The target is a bacterial Ig domain-containing protein from Brevibacterium, possibly just one domain of it: MRRSAVLVSHPILTHRAEAASKSCKVSMSNSKPRQYSNTTVKVSKVGSKAKVTTTAHYKTTKTKKSATASTKGTANLNYYISGATPGKKVKVTVTAKKGKTSWSCSTSFTPKRK

The starting antibody Fv, numbered sequentially along each chain: VH: QVQLVQSGAEVKKPGSSVKVSCKASGGSIRNYGISWVRQAPGQGLEWMGWIYTKQIEENYAQKFQGRVIITADESSNTAYMELNSLKSEDTAVYYCAKRRPPKKKKDPDDPNRPEGIWGQGTMVTVSS VL: DIVLTQTPLSLPVSLGDQASISCRSSQSDEHDDDGDLLHWYLQKPGQSPKLLIYKASKRASGVPDRFSGSGSGTDFTLKISRVEAEDLGVYFCSQLGEGGGYTFGAGTKLELK

Backbone model:
Amino acid sequence: MRRSAVLVSHPILTHRAEAASKSCKVSMSNSKPRQYSNTTVKVSKVGSKAKVTTTAHYKTTKTKKSATASTKGTANLNYYISGATPGKKVKVTVTAKKGKTSWSCSTSFTPKRK
Amino acid sequence: QVQLVQSGAEVKKPGSSVKVSCKASGGSIRNYGISWVRQAPGQGLEWMGWIYTKQIEENYAQKFQGRVIITADESSNTAYMELNSLKSEDTAVYYCAKRRPPKKKKDPDDPNRPEGIWGQGTMVTVSS
Amino acid sequence: DIVLTQTPLSLPVSLGDQASISCRSSQSDEHDDDGDLLHWYLQKPGQSPKLLIYKASKRASGVPDRFSGSGSGTDFTLKISRVEAEDLGVYFCSQLGEGGGYTFGAGTKLELK
């Protein structure tokens, strides 16, 4: 009974084991899309049928989209690049979940002037 | 012909939350998006965010630092905007407005044309 | 960021005057095709904004033909050929910004002298 604390005794805390997120893969169909055009976030290496959420982090706003991955663990999510600032990199973060398992990865794109 | 009718005026204390409703008639809100815009007294229009329920897409202006939650209930054909941790500077009229879904091809309903359909506005006053 | 600058901020008129309101977009490289993404709204006291002109020059349904919009690139103009009392109020220009949110100009108040 004596083990204590920090490792063990944050009682139930434990299970830090549930924390880690696995890596996925992600790329952009076009990493330098023109303003007022489309680009696609291509996600792979997630669980079959996982719920995939992508977030584009613009300078003044965030846009979130969700989709269910294919049986092969892939998802494509389209983004319309409205008036995003040309030359300013936009980070795209990806999370996916299925049961207790989660995945994360990121990519980016840089808008061009139309 | 879509119409948007908003909930009534509210008076709130700082630190509380408000949830404004926007009930649509004349078509399902699955078929378009809803934007939220506010206007402080004597000031201009300030965009807050939007939602598309069918496409499962949402967008939020960063200036609200996560205090805004935009949702929709398809069964009641109603969109909602919730603003948390209210401050006196949140005193404003809050509007919902219809937003066209993105389309890829040109047609008579050009997808970049803004809709002219706005709710009547909801005054939210935040005071101690 | 796209910033829309309206001039003038206040425009006193007499009924029957011609009025002209300017909106300039901060994107100096003229990324918009002939103002396709620039819109004009009128807000009367106590009312919600109403769309007047979309894509720089197209009148919304029910808008009288005394309203016209023009311009391209970064410079846009709304004209009223003969101001009527019902035209008084605040005019906003608007353009799509980041993530498909709208940016609005600060407004031009059209008011009687």
């Amino acid at each position: 009974m004596r083990r204590s604390a920090v490792l063990v005794s944050h009682p139930i805390l434990t299970h830090r084991a549930e924390a880690a997120s696995k890596s996925c893969k992600v790329s952009m169909s076009n990493s330098k899309p023109r303003q007022y055009s489309n680009t696609t976030v291509k996600v792979s290496k997630v669980g079959s049928k996982a719920k995939v959420t992508t977030t584009a982090h613009y300078k003044t706003t965030k846009t979130k989209k969700s989709a269910t991955a294919s049986t092969k663990g892939t998802a494509n999510l389209n983004y319309y690049i409205s008036g995003a600032t040309p030359g300013k990199k936009v980070k795209v973060t990806v999370t996916a979940k299925k049961g207790k398992t989660s995945w994360s990865c990121s990519t980016s794109f840089t808008p061009k002037r139309k | 012909q879509v119409q948007l009718v908003q909930s009534g005026a509210e008076v709130k204390k700082p630190g509380s939350s408000v949830k404004v409703s926007c009930k649509a008639s004349g078509g399902s809100i699955r078929n378009y998006g809803i934007s939220w815009v506010r206007q402080a007294p004597g000031q201009g229009l300030e965009w807050m965010g939007w939602i598309y329920t069918k496409q499962i897409e949402e967008n939020y202006a960063q200036k609200f630092q996560g205090r805004v939650i935009i949702t929709a209930d398809e069964s009641s054909n109603t969109a909602y905007m919730e603003l948390n941790s209210l401050k006196s500077e949140d005193t404003a009229v809050y509007y919902c407005a219809k937003r066209r879904p993105p389309k890829k091809k040109k047609d008579p309903d050009d997808p970049n044309r803004p809709e002219g359909i706005w709710g009547q506005g909801t005054m939210v006053t935040v005071s101690s | 960021d796209i910033v829309l600058t309206q001039t003038p901020l206040s425009l006193p008129v007499s009924l029957g005057d011609q009025a002209s309101i300017s909106c300039r977009s901060s994107q100096s490289d003229e990324h918009d095709d002939d103002g396709d993404l620039l819109h004009w709204y009128l807000q009367k006291p106590g009312q919600s904004p109403k769309l007047l002109i979309y894509k720089a020059s197209k009148r919304a349904s029910g808008v009288p033909d005394r309203f016209s919009g023009s311009g391209s690139g970064t410079d846009f103009t709304l004209k009223i050929s003969r101001v009527e009392a019902e035209d008084l109020g605040v005019y906003f220009c608007s353009q799509l910004g980041e993530g498909g949110g709208y940016t609005f100009g600060a407004g031009t108040k059209l008011e009687l002298k």

Every structure and binding outcome here is computed rather than measured.

## Mutant 1: VH I56E and VL H31E

VH I56E with VL H31E likely makes a better binder than the starting design. In CDR-H2, position 56 keeps its backbone hydrogen bond to target S66 but stops packing against it. In CDR-L1, H31 lay against target K114, whereas E31 only grazes K114 and Y80, and VL D33 loses its salt bridge to K114. Those losses don't explain a gain, though extra negative charge may suit this lysine-rich target. Neither substitution can be credited alone, and both enter the baseline.

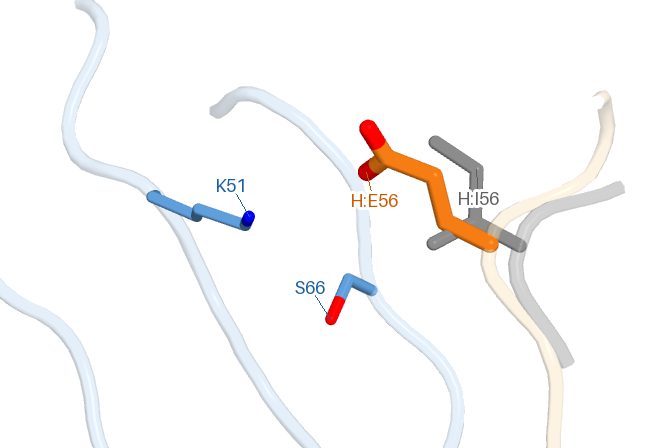
VH I56E beside target K51 and S66, with the old side chain gray, the new one orange and target residues blue. The close-ups each come from a single predicted structure, whose polar contacts are dashed; some don't hold up in repeat predictions, and the text doesn't count them.

## Mutant 2: VL E98Y

Introduced into CDR-L3, VL E98Y is a large predicted setback for binding. E98 sits against target Y58, K59 and A84, hydrogen-bonding to the backbone of K59 and T60 and to the T60 side chain. Tyrosine only lies against G83 and A84. VL G99 gains a hydrogen bond to target T61, but VH N59 loses its bond to the target K62 backbone. A carboxylate can accept several hydrogen bonds at once, which a phenol ring probably can't reproduce in this loop.

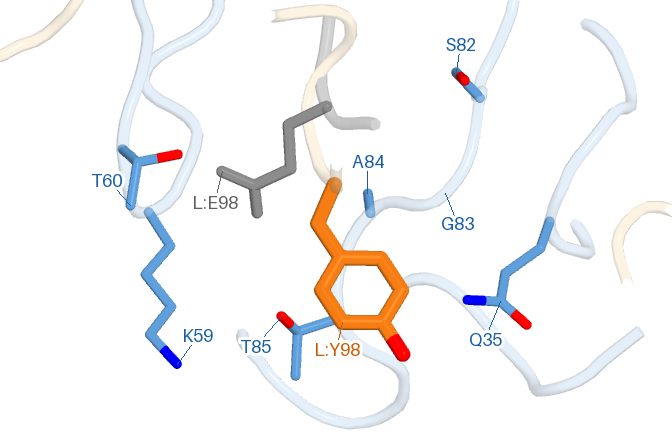
VL E98Y with target Q35, K59, T60 and the S82–T85 stretch.

## Mutant 3: VH E58D and D109T

Judged against the baseline, the modelled hold of VH E58D plus D109T is far looser. D58, in CDR-H2, keeps the backbone hydrogen bond to target K64 and adds packing and a salt bridge there. In CDR-H3, though, D109 had a salt bridge to target K65 and a hydrogen bond to the Y80 backbone, while threonine merely brushes T63 and Y80. Losing that acid is a plausible cause, but the two substitutions aren't separated.

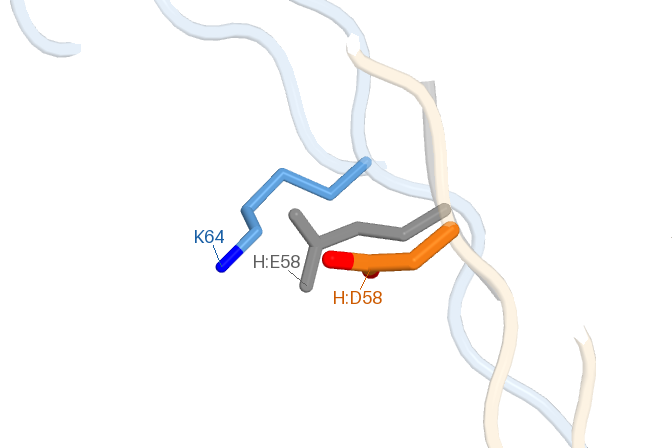
VH E58D next to target K64.

## Mutant 4: VH E58D and D109G

So here's the deal with VH E58D plus D109G: it is predicted to bind much worse. D58 again holds target K64, now without the salt bridge, and glycine gives up all of D109's contacts. VH Q62 and VL G100 also lose hydrogen bonds to the target. This fits a need for aspartate at 109, although E58D is present both times and could share the blame.

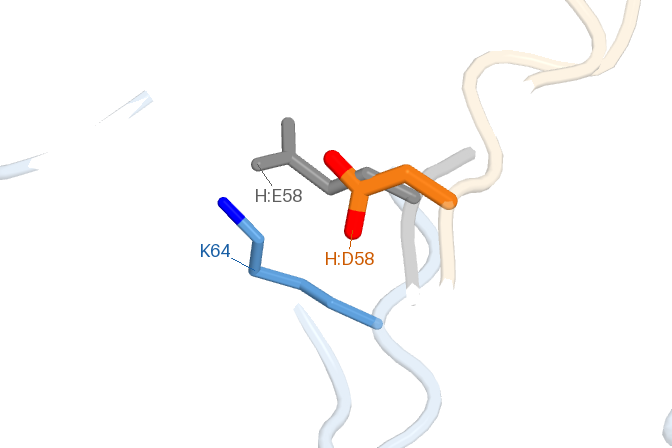
VH E58D and target K64 in the mutant that also carries D109G.

## Mutant 5: VH N59D

In terms of binding, VH N59D presumably makes the binder far inferior to the baseline. N59, in CDR-H2, hydrogen-bonds to target T61, T63 and the K62 backbone. The mutant can't be placed reliably on the target, so there are no new contacts to read. Aspartate is nearly the same shape but lacks the amide's hydrogen bond donor, which this site probably needs.

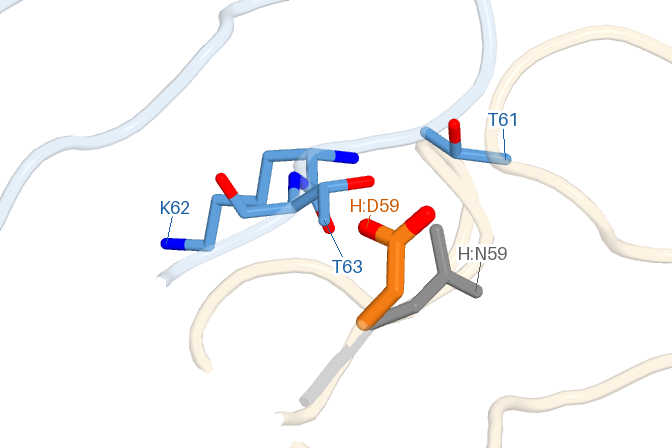
VH N59D, overlaid on the baseline pose, with target T61, K62 and T63.

## Mutant 6: VL E31D

VL E31D likely gives a poorer binder than the baseline. E31 only skims target Y80 and K114, and the shorter aspartate makes no lasting contact. Elsewhere, VH P111 gains contact with target Y80, while CDR-L3 loses contacts with S82 and A84. The charge is unchanged, so the cost may be indirect, and the local contacts say little about it.

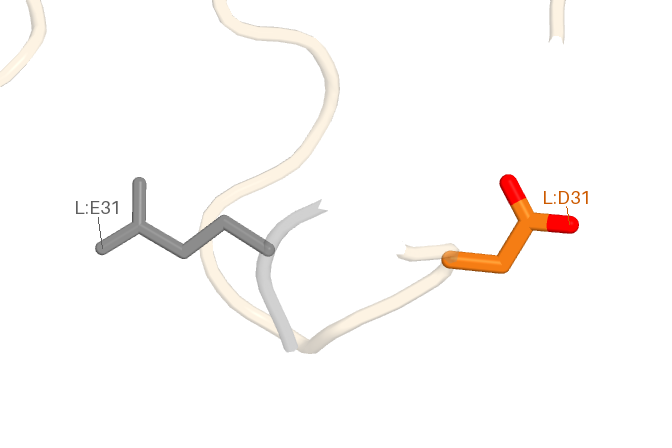
VL E31D, with the old binder overlaid on the new pose and no target residue near enough to draw.

## Mutant 7: VL E31W and G97L

Introduced together, VL E31W and G97L are a major setback for predicted binding. G97, in CDR-L3, uses its backbone to hydrogen-bond to target S82 and G83. Leucine loses those bonds and rests against T61, W31 settles onto G83 and A84, and the binder shifts on the target. Glycine may be what lets the loop approach so closely, but either bulky residue could be responsible.

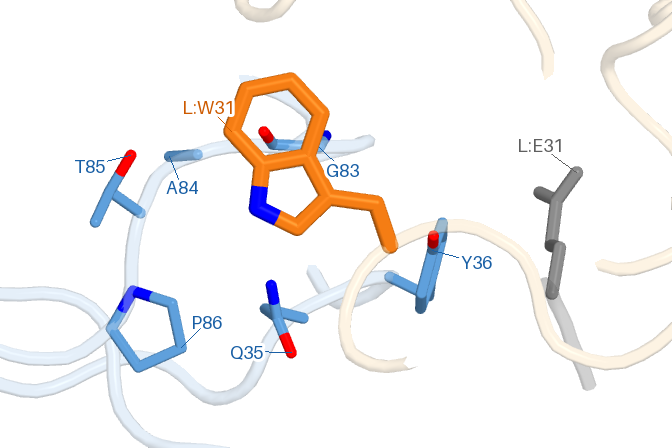
VL E31W with target Q35, Y36 and G83–P86, the old binder overlaid on the new pose.

## Mutant 8: VH D107E and VL S28Y

Against the baseline, the computed grip of VH D107E plus VL S28Y is looser. D107, in CDR-H3, lightly touches target N38, K65 and N78–Y80, and S28, in CDR-L1, grazes target Y36. Neither larger replacement keeps a consistent contact, and VH W50 comes off target T63. Such faint contacts don't reveal which substitution matters.

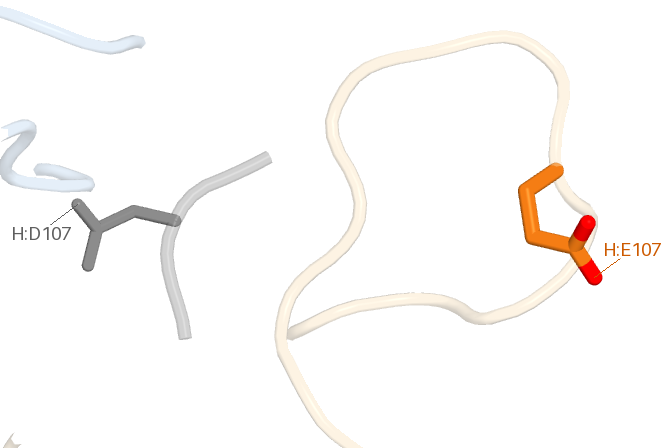
VH D107E, with the old binder overlaid on the new pose and no target residue within drawing range.

## Mutant 9: VL E31Y

Here's the deal with VL E31Y: it is expected to bind about the same. Tyrosine trades the glancing contacts with target Y80 and K114 for packing against R113, while VH Q62 loses a hydrogen bond to target T61 and VL E98 leaves A84. Gains and losses may cancel. With tyrosine tolerated and aspartate not, charge alone can't explain this position. The baseline keeps E31.

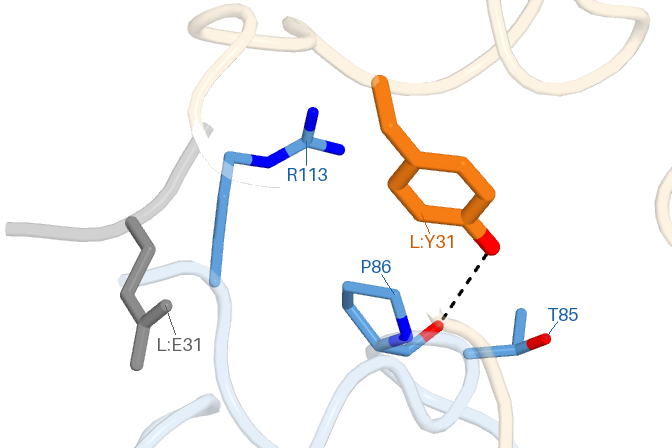
VL E31Y near target T85, P86 and R113, the old binder overlaid on the new pose.

## Mutant 10: VH E58R and VL D29S

For binding, VH E58R with VL D29S is presumably far inferior to the baseline. E58 pairs backbone to backbone with target K64, and D29, in CDR-L1, just brushes target Y36. The mutant finds no dependable binding position. Both substitutions remove an acid and one puts arginine near a lysine, so repulsion is a reasonable but unproven guess.

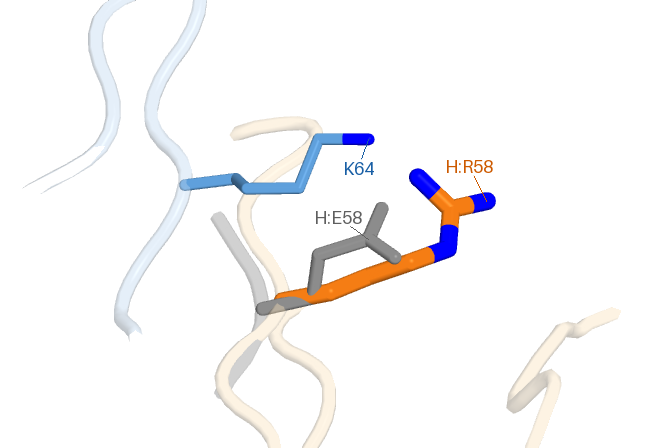
VH E58R beside target K64, overlaid on the baseline pose.

## Mutant 11: VH E58T

VH E58T alone likely makes a much poorer binder, again without a trustworthy placement. E58's hydrogen bond to target K64 uses only backbone, which threonine also has, so the contacts don't explain this. Charge or loop shape may matter. Even aspartate appears here only in mutants that fare badly, albeit alongside other substitutions.

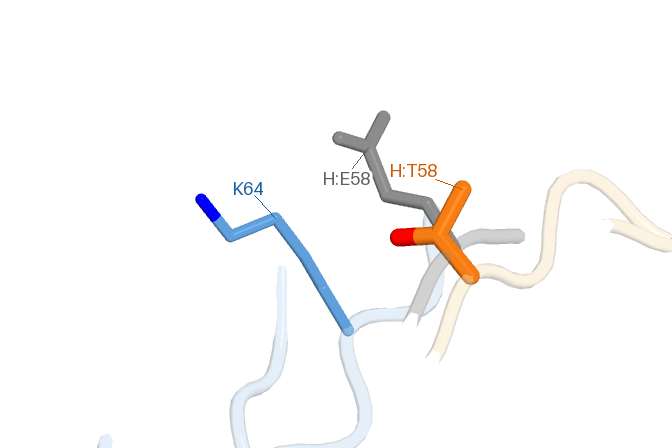
VH E58T next to target K64.

## Mutant 12: VH E57W

Introduced into CDR-H2, VH E57W is a predicted improvement for binding. E57 lies against target K65 and forms a salt bridge with it. Tryptophan gives up the salt bridge, stays against K65 and hydrogen-bonds to the target S66 backbone, while VH E56 loses its own bond to S66. A broad indole probably covers the lysine's hydrocarbon stem well, and CDR-H3 acids can still pair with the charge. W57 joins the baseline.

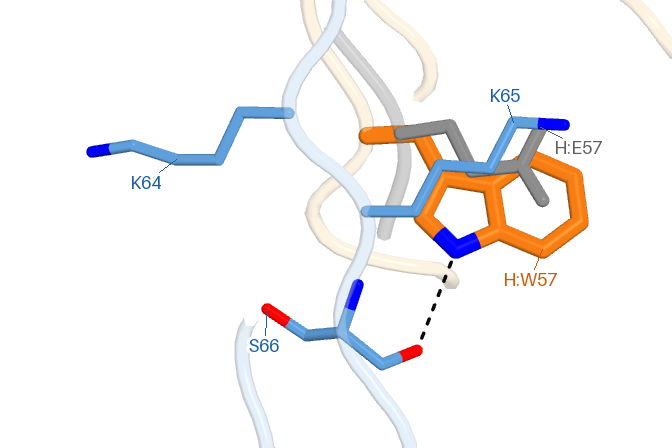
VH E57W alongside target K64, K65 and S66.

## Mutant 13: VH D107W and VL S28G

Compared with the updated baseline, VH D107W plus VL S28G has a looser modelled hold. D107 now forms a salt bridge with target K65, hydrogen-bonds to N78 and rests against Y80. Tryptophan keeps only the Y80 contact, and VH W57 and N59 lose hydrogen bonds to the target backbone. VL position 28 has no regular contact before or after, so the lost aspartate is the likelier cause, though it isn't tested alone.

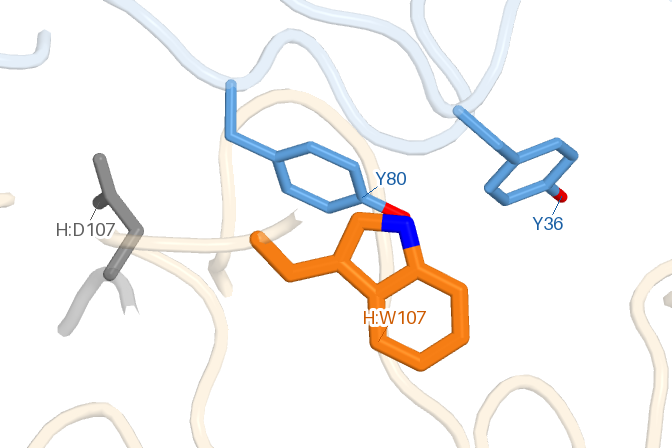
VH D107W with target Y36 and Y80, the old binder overlaid on the new pose.

## Mutant 14: VL G99Q

So here's the deal with VL G99Q: it is predicted to bind better. G99, in CDR-L3, only skirts target Y58, T61, T63 and S82. Glutamine nestles against Y58, I81, S82 and A84, hydrogen-bonding to the Y58 and S82 side chains and the backbone of Y80, S82, G83 and A84. The binder shifts, and VH E56 regains its bond to target S66 as W57 loses its own. E56 also loses a salt bridge to target K51. An amide that both donates and accepts probably suits this polar site, which glycine left unfilled. Q99 is kept.

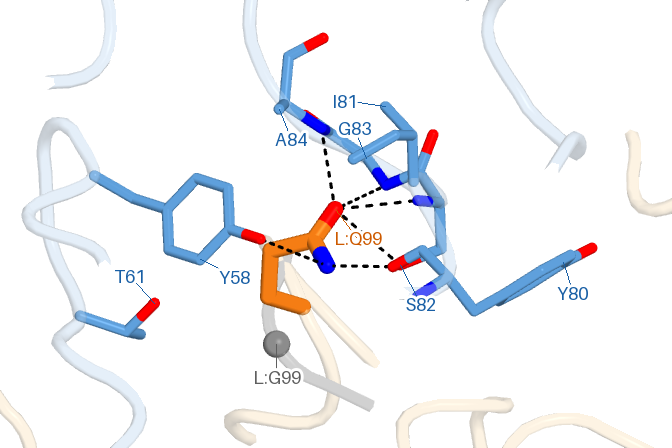
VL G99Q among target Y58, T61 and Y80–A84.

## The final design and what the target wants

The best design overall carries VH I56E and E57W with VL H31E and G99Q. It is predicted to bind far better than the start, with a confidently modelled interface: VH: QVQLVQSGAEVKKPGSSVKVSCKASGGSIRNYGISWVRQAPGQGLEWMGWIYTKQEWENYAQKFQGRVIITADESSNTAYMELNSLKSEDTAVYYCAKRRPPKKKKDPDDPNRPEGIWGQGTMVTVSS VL: DIVLTQTPLSLPVSLGDQASISCRSSQSDEEDDDGDLLHWYLQKPGQSPKLLIYKASKRASGVPDRFSGSGSGTDFTLKISRVEAEDLGVYFCSQLGEQGGYTFGAGTKLELK

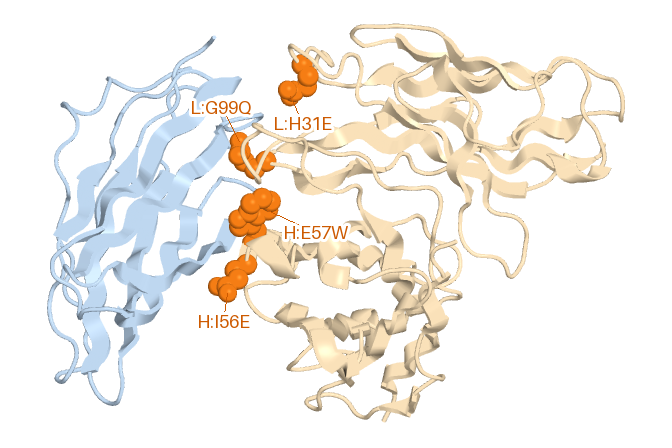
The final complex, with the target pale blue, the binder pale orange and side chains that differ from the start as orange spheres.

The predictions favor a binder whose VH 56–62 stretch runs along target T60–S66, held by backbone hydrogen bonds from E56, E58, Y60 and Q62. Within it, they favor tryptophan at 57 against target K65, glutamate at 58 and a neutral amide at 59. In CDR-L3, they favor glutamate at 98 for the target's K59–T61 backbone and glutamine at 99 for Y58 and Y80–A84.

With less certainty, since these were only changed in pairs, they favor aspartates at VH 107 and 109 facing target K65 and Y80, and glycine at VL 97. VL 31 takes glutamate or tyrosine about equally well.

Avoid treating similar side chains as interchangeable, as VH N59D and VL E31D both lower predicted binding. Avoid adding bulk at the expense of a hydrogen bond network, as in VL E98Y, and don't assume a residue is free to change because only its backbone touches the target.